Student: What is the starting design, and how does it sit on its target, a rhodanese-related sulfurtransferase from Actinomycetes?

Target: MTARIGRDELKAAIDAGTVTVVDALGGEYYAKQHLPGAVPLVAADVDAQAPALLPDRGAAIVTYCSNPACPNSGQVADRLTALGYTHVRKYREGIEDWVSAGLPTESA

Starting nanobody: QLQLVESGGGLVQAGGSMRLSCAASRNIVNYAVGWHRQAPGKQRELVAKIIVGYTEYADSVKGRFTISRDNTKNTVYLQMNSLKVEDTAVYYCAATRYSRGETYWGQGTQVTVSS

This is the structural model for those sequences.
Amino acid sequence: MTARIGRDELKAAIDAGTVTVVDALGGEYYAKQHLPGAVPLVAADVDAQAPALLPDRGAAIVTYCSNPACPNSGQVADRLTALGYTHVRKYREGIEDWVSAGLPTESA
Amino acid sequence: QLQLVESGGGLVQAGGSMRLSCAASRNIVNYAVGWHRQAPGKQRELVAKIIVGYTEYADSVKGRFTISRDNTKNTVYLQMNSLKVEDTAVYYCAATRYSRGETYWGQGTQVTVSS
């Protein structure tokens, strides 16, 4: 079971620069709207791209996708853990919760 | 510091093709990369953008231009086909680090399409 992080703790960590945020939707969804500073990485790409995108296997990493029904963030978190990333958590409520709370987003 | 150098511009007849290259001074896997252009008297506009798993194009170039990336050469390309006189501009490569990094710009390369 991937550990979870809540919205308010995640916001504080993003503001403090202490976390790397991974957008598990990627693609057009990421380009149009994502959490501040998020890096796009979908489950299919983790094995090939994680070493370059997330070079520190000890970094605090948070994955997210749309909402609690979205499996993508857990799939990315599981693949990262299998590759030896040691501090991976999931923002289960996802970007829908973030937006409903009125928090800022970015586009690429 | 990331440095970007555009090349491949020049003079081409309308209907022709040209390939631009953007060579980066280091690995650019963590960057969103875009081609922008600025025609005389106009604002700089995004032409094409590439991120992991996604490309996007301005409506004016869709179907004619293709952006691609070769991470082994730290290079991003813009293939321009069916060129029109209105494609005449200075073309700039821009790279922005995903984690809210600063945007780096190249010096630009001139593309001139003659009828």

Tutor: The structures and binding effects here are all computed, not measured. Numbering runs sequentially along each chain.

In CDR1, Val29 and Asn30 rest on a target helix at Ala52 and Leu53. In CDR2, Lys49 hydrogen-bonds to the backbone of target Ala108, Ile51 meets target Tyr30, and Tyr54 covers target Gly27, Glu28 and Ala31. In CDR3, Tyr98 nestles among target Tyr30, Val39, Pro40 and Leu53, while Arg100 touches target Pro36. Each variant is compared with the template, the best design so far.

Student: What happens with binder Tyr54 to Arg?

Tutor: It ranks far lower. The tyrosine lies across target Gly27, Glu28 and Ala31, and with arginine the binder cannot be placed reliably. A flat ring probably covers this patch better than a flexible, charged chain.

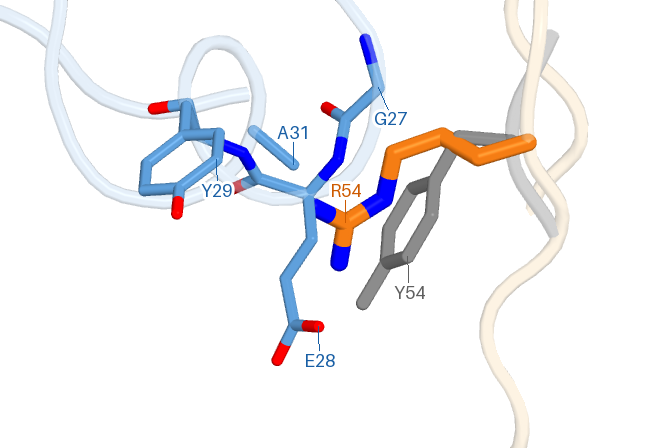
Tyr54 (gray) to Arg (orange), overlaid on the template's pose, with target Gly27, Glu28, Tyr29 and Ala31 in blue. The close-ups each come from a single predicted structure, whose polar contacts are dashed; some don't hold up in repeat predictions, and the text doesn't count them.

Student: And binder Val52 to His?

Tutor: Predicted binding is about the same, so valine stays. Valine only grazes the target, whereas histidine contacts target Pro40, Gln49 and Leu53, hydrogen-bonding to Gln49 and the Pro40 backbone. Added contacts need not bring a gain.

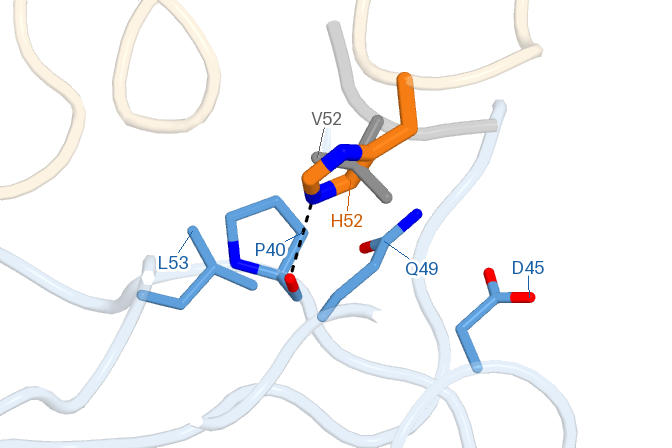
Val52 to His, beside target Pro40, Asp45, Gln49 and Leu53.

Student: What about binder Val29 to Tyr with Tyr98 to Trp?

Tutor: The pair is a predicted loss. The original residues both lean on target Leu53 and its surroundings, but the variant's pose is uncertain. The added bulk may fit poorly, though neither mutation can be blamed alone.

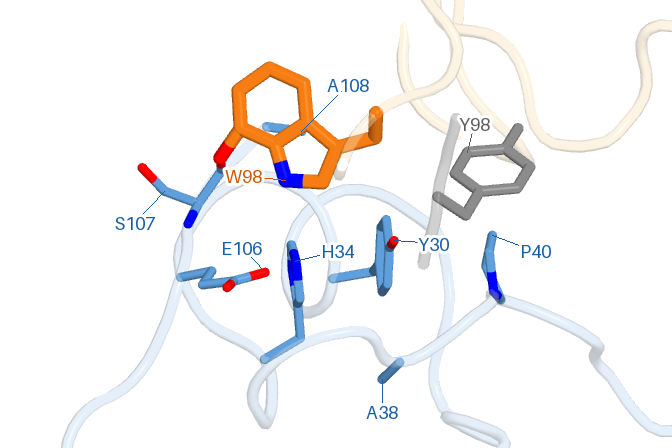
Tyr98 to Trp, with target Tyr30, His34, Pro40 and Ala108.

Student: Binder Ser99 to Asn?

Tutor: The ranking hardly moves. Either residue merely brushes target Gly37, suggesting that this CDR3 position is peripheral.

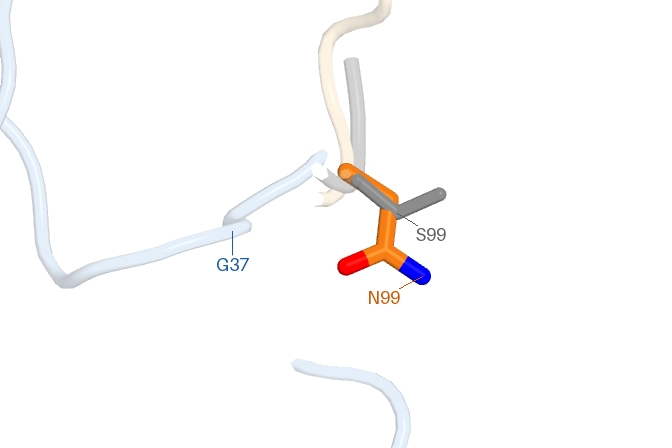
Ser99 to Asn, near target Gly37.

Student: How does binder Tyr98 to Val fare?

Tutor: It is expected to be a much weaker binder. Tyrosine spans target Tyr30, Val39, Pro40 and Leu53, and no dependable pose emerges with valine. Though hydrophobic, valine is probably too short to bridge them.

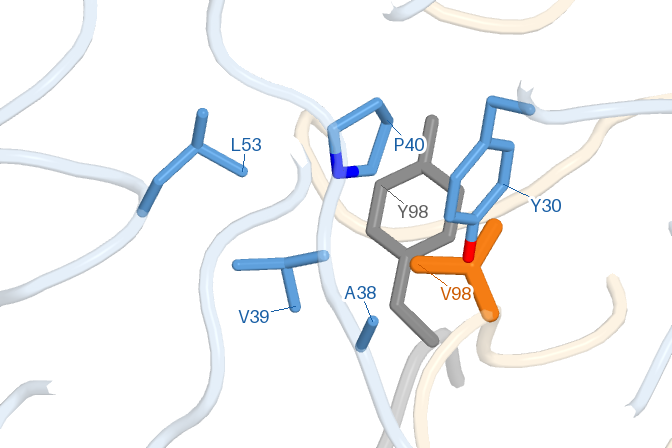
Tyr98 to Val, among target Tyr30, Val39, Pro40 and Leu53.

Student: And binder Ile51 to Gln?

Tutor: That is a large predicted loss. Isoleucine presses against target Tyr30, while the glutamine variant has no clear placement. A polar amide may be costly to bury beside that ring.

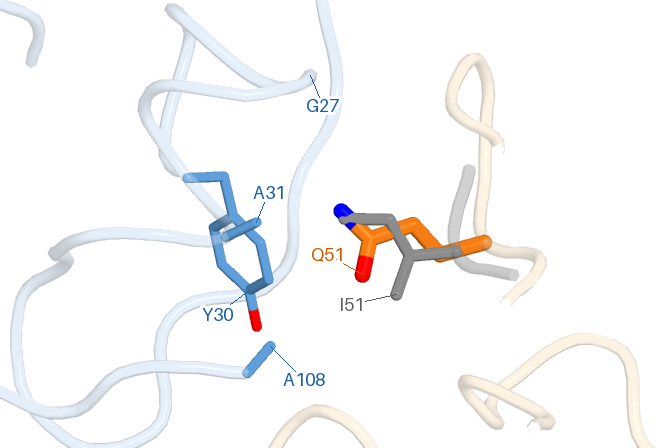
Ile51 to Gln, with target Gly27, Tyr30, Ala31 and Ala108.

Student: What about binder Ile51 to Thr?

Tutor: It also ranks far lower, with the pose again unresolved. Threonine keeps isoleucine's branching but is shorter and carries a hydroxyl. Together with glutamine, this suggests that the spot beside target Tyr30 disfavors polarity.

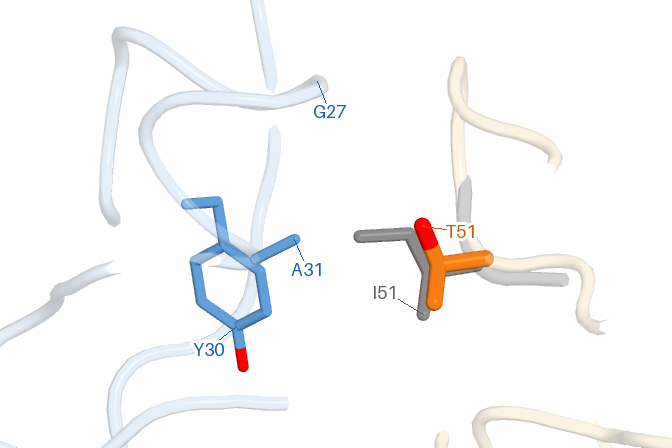
Ile51 to Thr, with target Gly27, Tyr30 and Ala31.

Student: Binder Val52 to Ala?

Tutor: Predicted binding is stronger, and this becomes the template. Valine skims target Gly27, Pro40, Asp45, Gln49 and Leu53, and alanine skims only Pro40 and Gln49. Meanwhile, binder Ile51 takes over from Lys49 in packing against target Ala108. The smaller side chain may let CDR2 settle more comfortably.

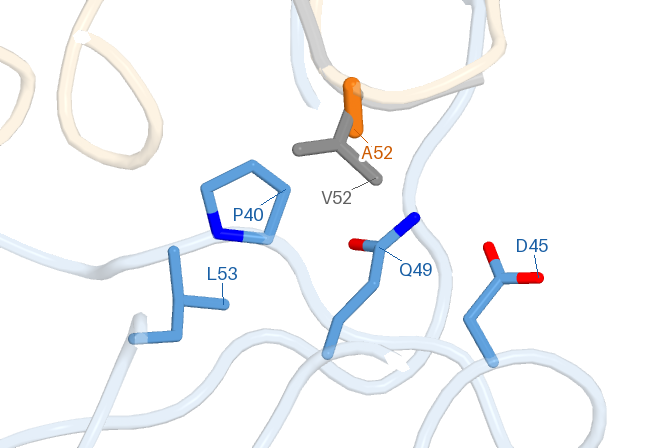
Val52 to Ala, beside target Pro40, Asp45, Gln49 and Leu53.

Student: What does binder Ser99 to Thr do?

Tutor: It ranks about level, so serine stays. Threonine adds a glancing touch on target Val39 to the one on Gly37, and binder Asn30 picks up target Leu53, without evident benefit.

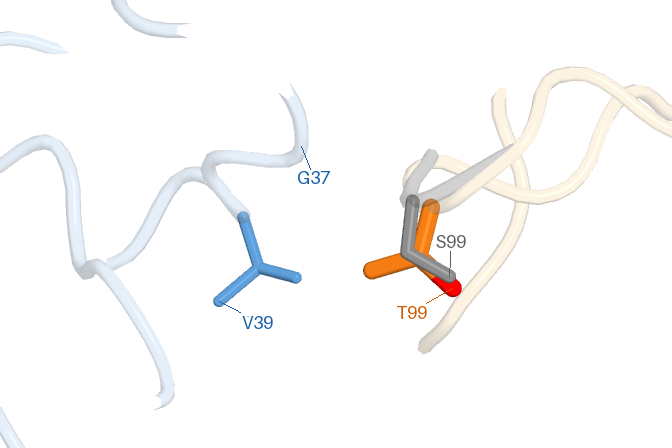
Ser99 to Thr, near target Gly37 and Val39.

Student: And binder Val29 to Lys?

Tutor: It is predicted to destabilize the complex. Valine contacts target Ala52 and Leu53, whereas lysine keeps only Ala52, although binder Asn30 gains Leu53. This nonpolar helix surface probably suits a charged side chain poorly.

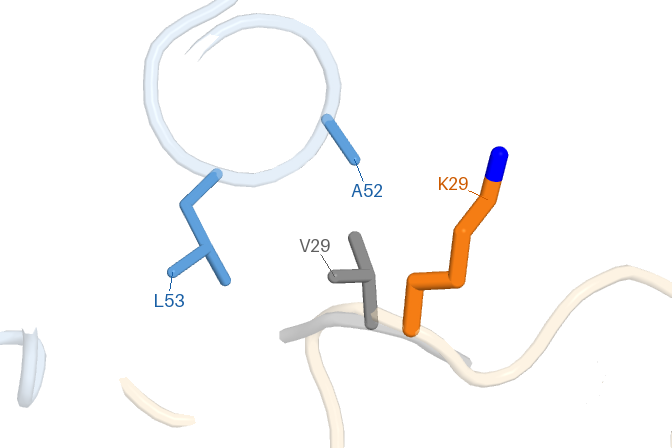
Val29 to Lys, beside target Ala52 and Leu53.

Student: How about binder Tyr98 to Ile?

Tutor: Predicted binding is far weaker. In this template the ring sits against target Tyr30, Val39 and Pro40, and isoleucine gives no trustworthy pose. Hydrophobicity alone seems insufficient here.

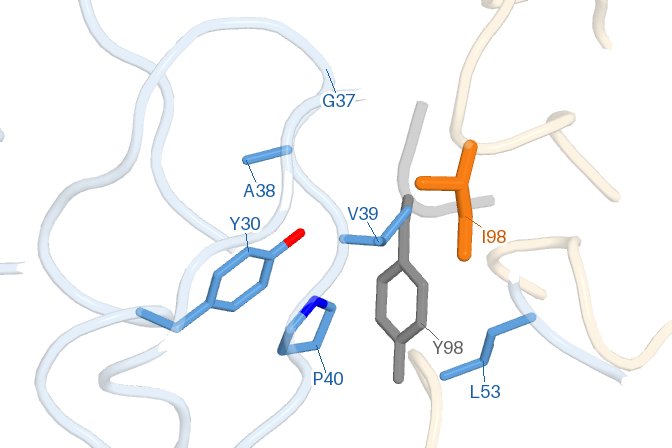
Tyr98 to Ile, among target Tyr30, Val39, Pro40 and Leu53.

Student: What comes of binder Val29 to Leu with Ala52 to His?

Tutor: The variant ranks lower. Leu29 keeps target Leu53 but loses target Ala52. His52 reaches further than alanine, contacting target Pro40 and Leu53 and hydrogen-bonding to Gln49 and the Pro40 backbone. However, binder Ile51 loses target Ala108. This comparison cannot separate the two mutations.

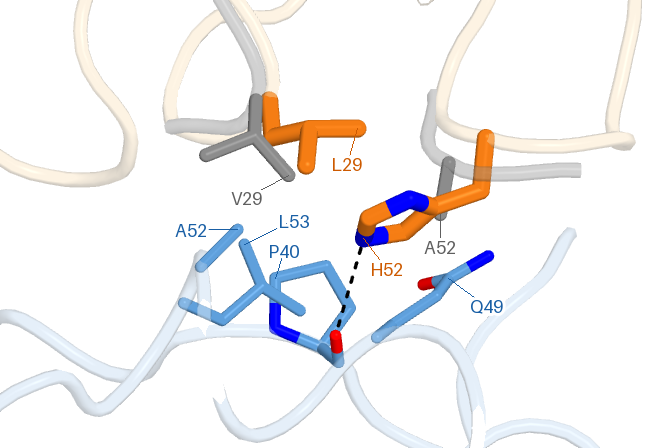
Ala52 to His and Val29 to Leu, with target Pro40, Gln49, Ala52 and Leu53.

Student: And binder Val29 to Leu with Ile51 to Val?

Tutor: This is a predicted gain, and both mutations enter the template. Position 29 shifts from target Ala52 and Leu53 toward Gln49. Val51 retains isoleucine's contacts with target Tyr30, Ala31 and Ala108, and binder Ala52 now rests on target Pro40. The pair may seat the loops better while keeping both positions nonpolar.

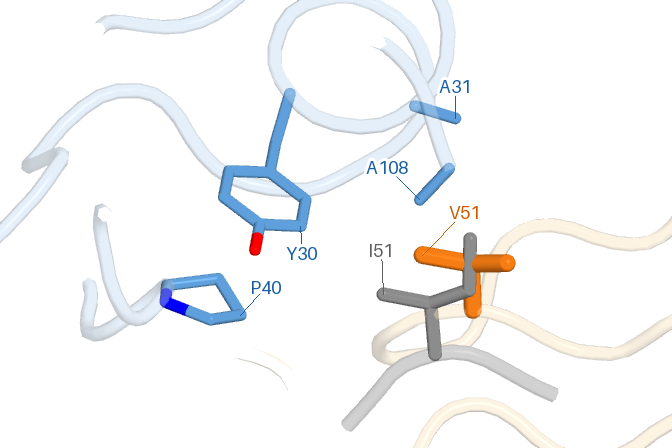
Ile51 to Val, with target Tyr30, Ala31, Pro40 and Ala108.

Student: Binder Tyr98 to Met?

Tutor: It ranks much lower. Methionine still reaches target Tyr30 and Pro40 but gives up Val39. A flexible chain apparently cannot replace the ring's broad, rigid face.

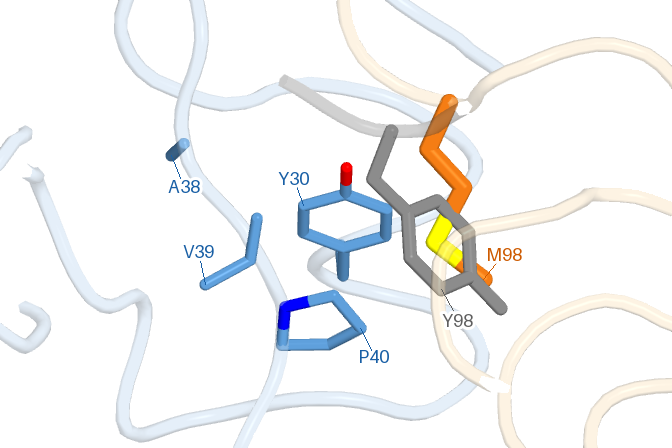
Tyr98 to Met, among target Tyr30, Ala38, Val39 and Pro40.

Student: What about binder Ala52 to His on this template?

Tutor: It is predicted to stabilize the complex and is carried forward. Alanine rests only on target Pro40, while histidine adds Gly26, Val42 and a hydrogen bond to the Gly27 backbone. In the earlier variants, histidine bonds to target Gln49 and Pro40 instead.

This design differs from the lower-ranking Leu29 and His52 variant only in having Val51 in place of isoleucine. The smaller neighbor may therefore allow histidine a more useful position.

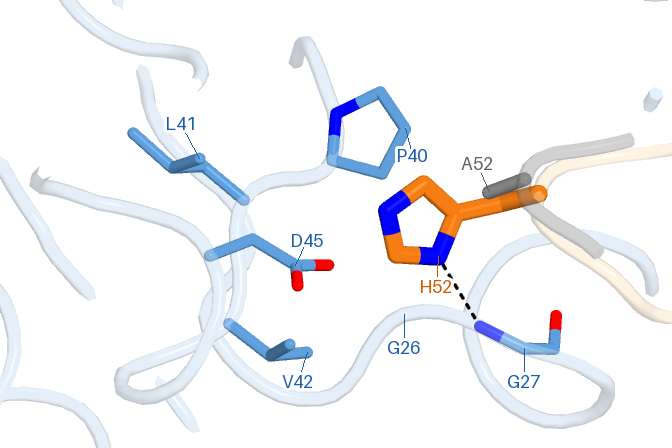
Ala52 to His, with target Gly26, Gly27, Pro40 and Val42.

Student: How does binder Leu29 to Glu fare?

Tutor: The predicted loss is large. Leucine lies against target Gln49 and Leu53 in this template, and glutamate scarcely reaches that helix. As with lysine, charge seems a poor substitute for nonpolar packing.

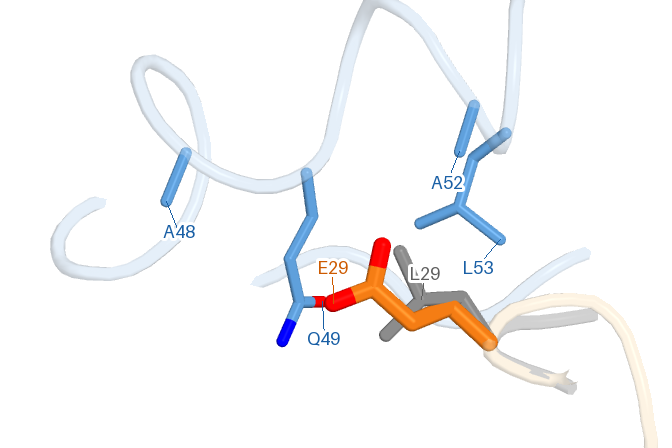
Leu29 to Glu, beside target Ala48, Gln49, Ala52 and Leu53.

Student: And binder Asn30 to Pro with His52 to Val?

Tutor: It is expected to be a weaker binder, so the template stands. Proline preserves the contact with target Leu53. Val52 keeps target Pro40 and bonds backbone to backbone with Gly27, but loses Gly26 and Val42. Binder Val51 also lets go of target Ala31 and Ala108, and binder Tyr54 stops packing against target Lys32. A looser CDR2 may explain the loss, though either mutation could contribute.

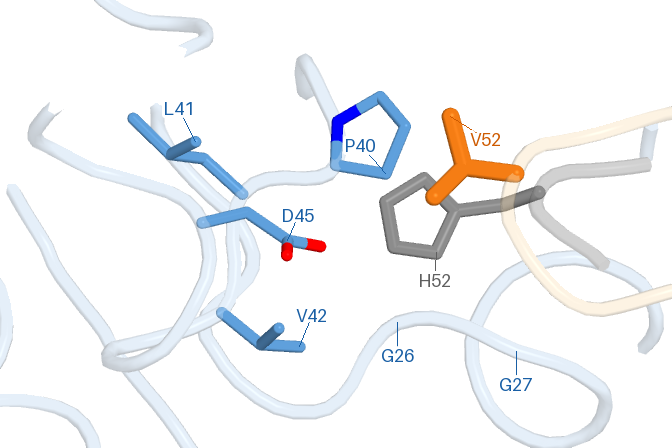
His52 to Val, with target Gly26, Gly27, Pro40 and Val42.

Student: Which design is best overall?

Tutor: The one carrying Val29 to Leu, Ile51 to Val and Val52 to His. It ranks far higher than the start, and its interface is predicted with confidence.

Final nanobody: QLQLVESGGGLVQAGGSMRLSCAASRNILNYAVGWHRQAPGKQRELVAKIVHGYTEYADSVKGRFTISRDNTKNTVYLQMNSLKVEDTAVYYCAATRYSRGETYWGQGTQVTVSS

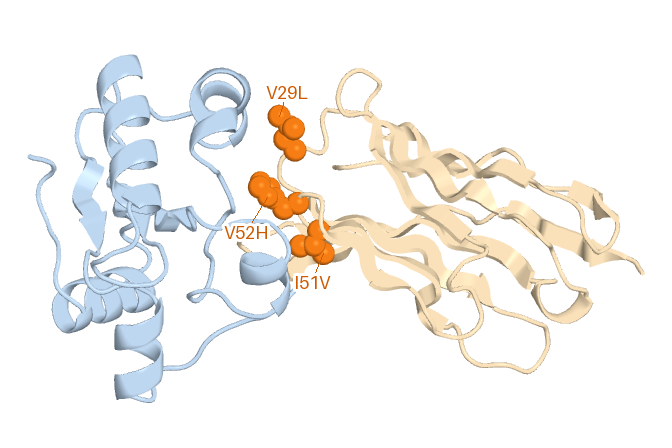
The final complex, with the target pale blue, the binder pale orange and the side chains that differ from the start as orange spheres.

Student: So what does this target want from a binder?

Tutor: The predictions favor tyrosines at binder positions 98 and 54. Tyr98 lies against target Tyr30, Val39 and Pro40, while Tyr54 covers target Gly27, Glu28, Ala31 and Lys32. They also favor nonpolar side chains at 51, beside target Tyr30, and at 29, on the helix bearing target Leu53. Val51 and Leu29 are the best pairing tried, and in that setting histidine at 52 brings a further predicted gain by reaching target Gly26, Gly27 and Val42.

Polar contacts complete the modelled interface. Target Lys32 hydrogen-bonds with binder Tyr54 and forms a salt bridge with binder Glu56, and binder Lys49 bonds to the backbone of target Ala108, though no variant tests Glu56 or Lys49. Binder position 99 accepts serine, asparagine or threonine about equally.

The predictions argue against charge at binder position 29, polar groups at 51, arginine at 54 and nonaromatic replacements at 98. They also favor judging position 52 together with its neighbors, since histidine's value there depends on them.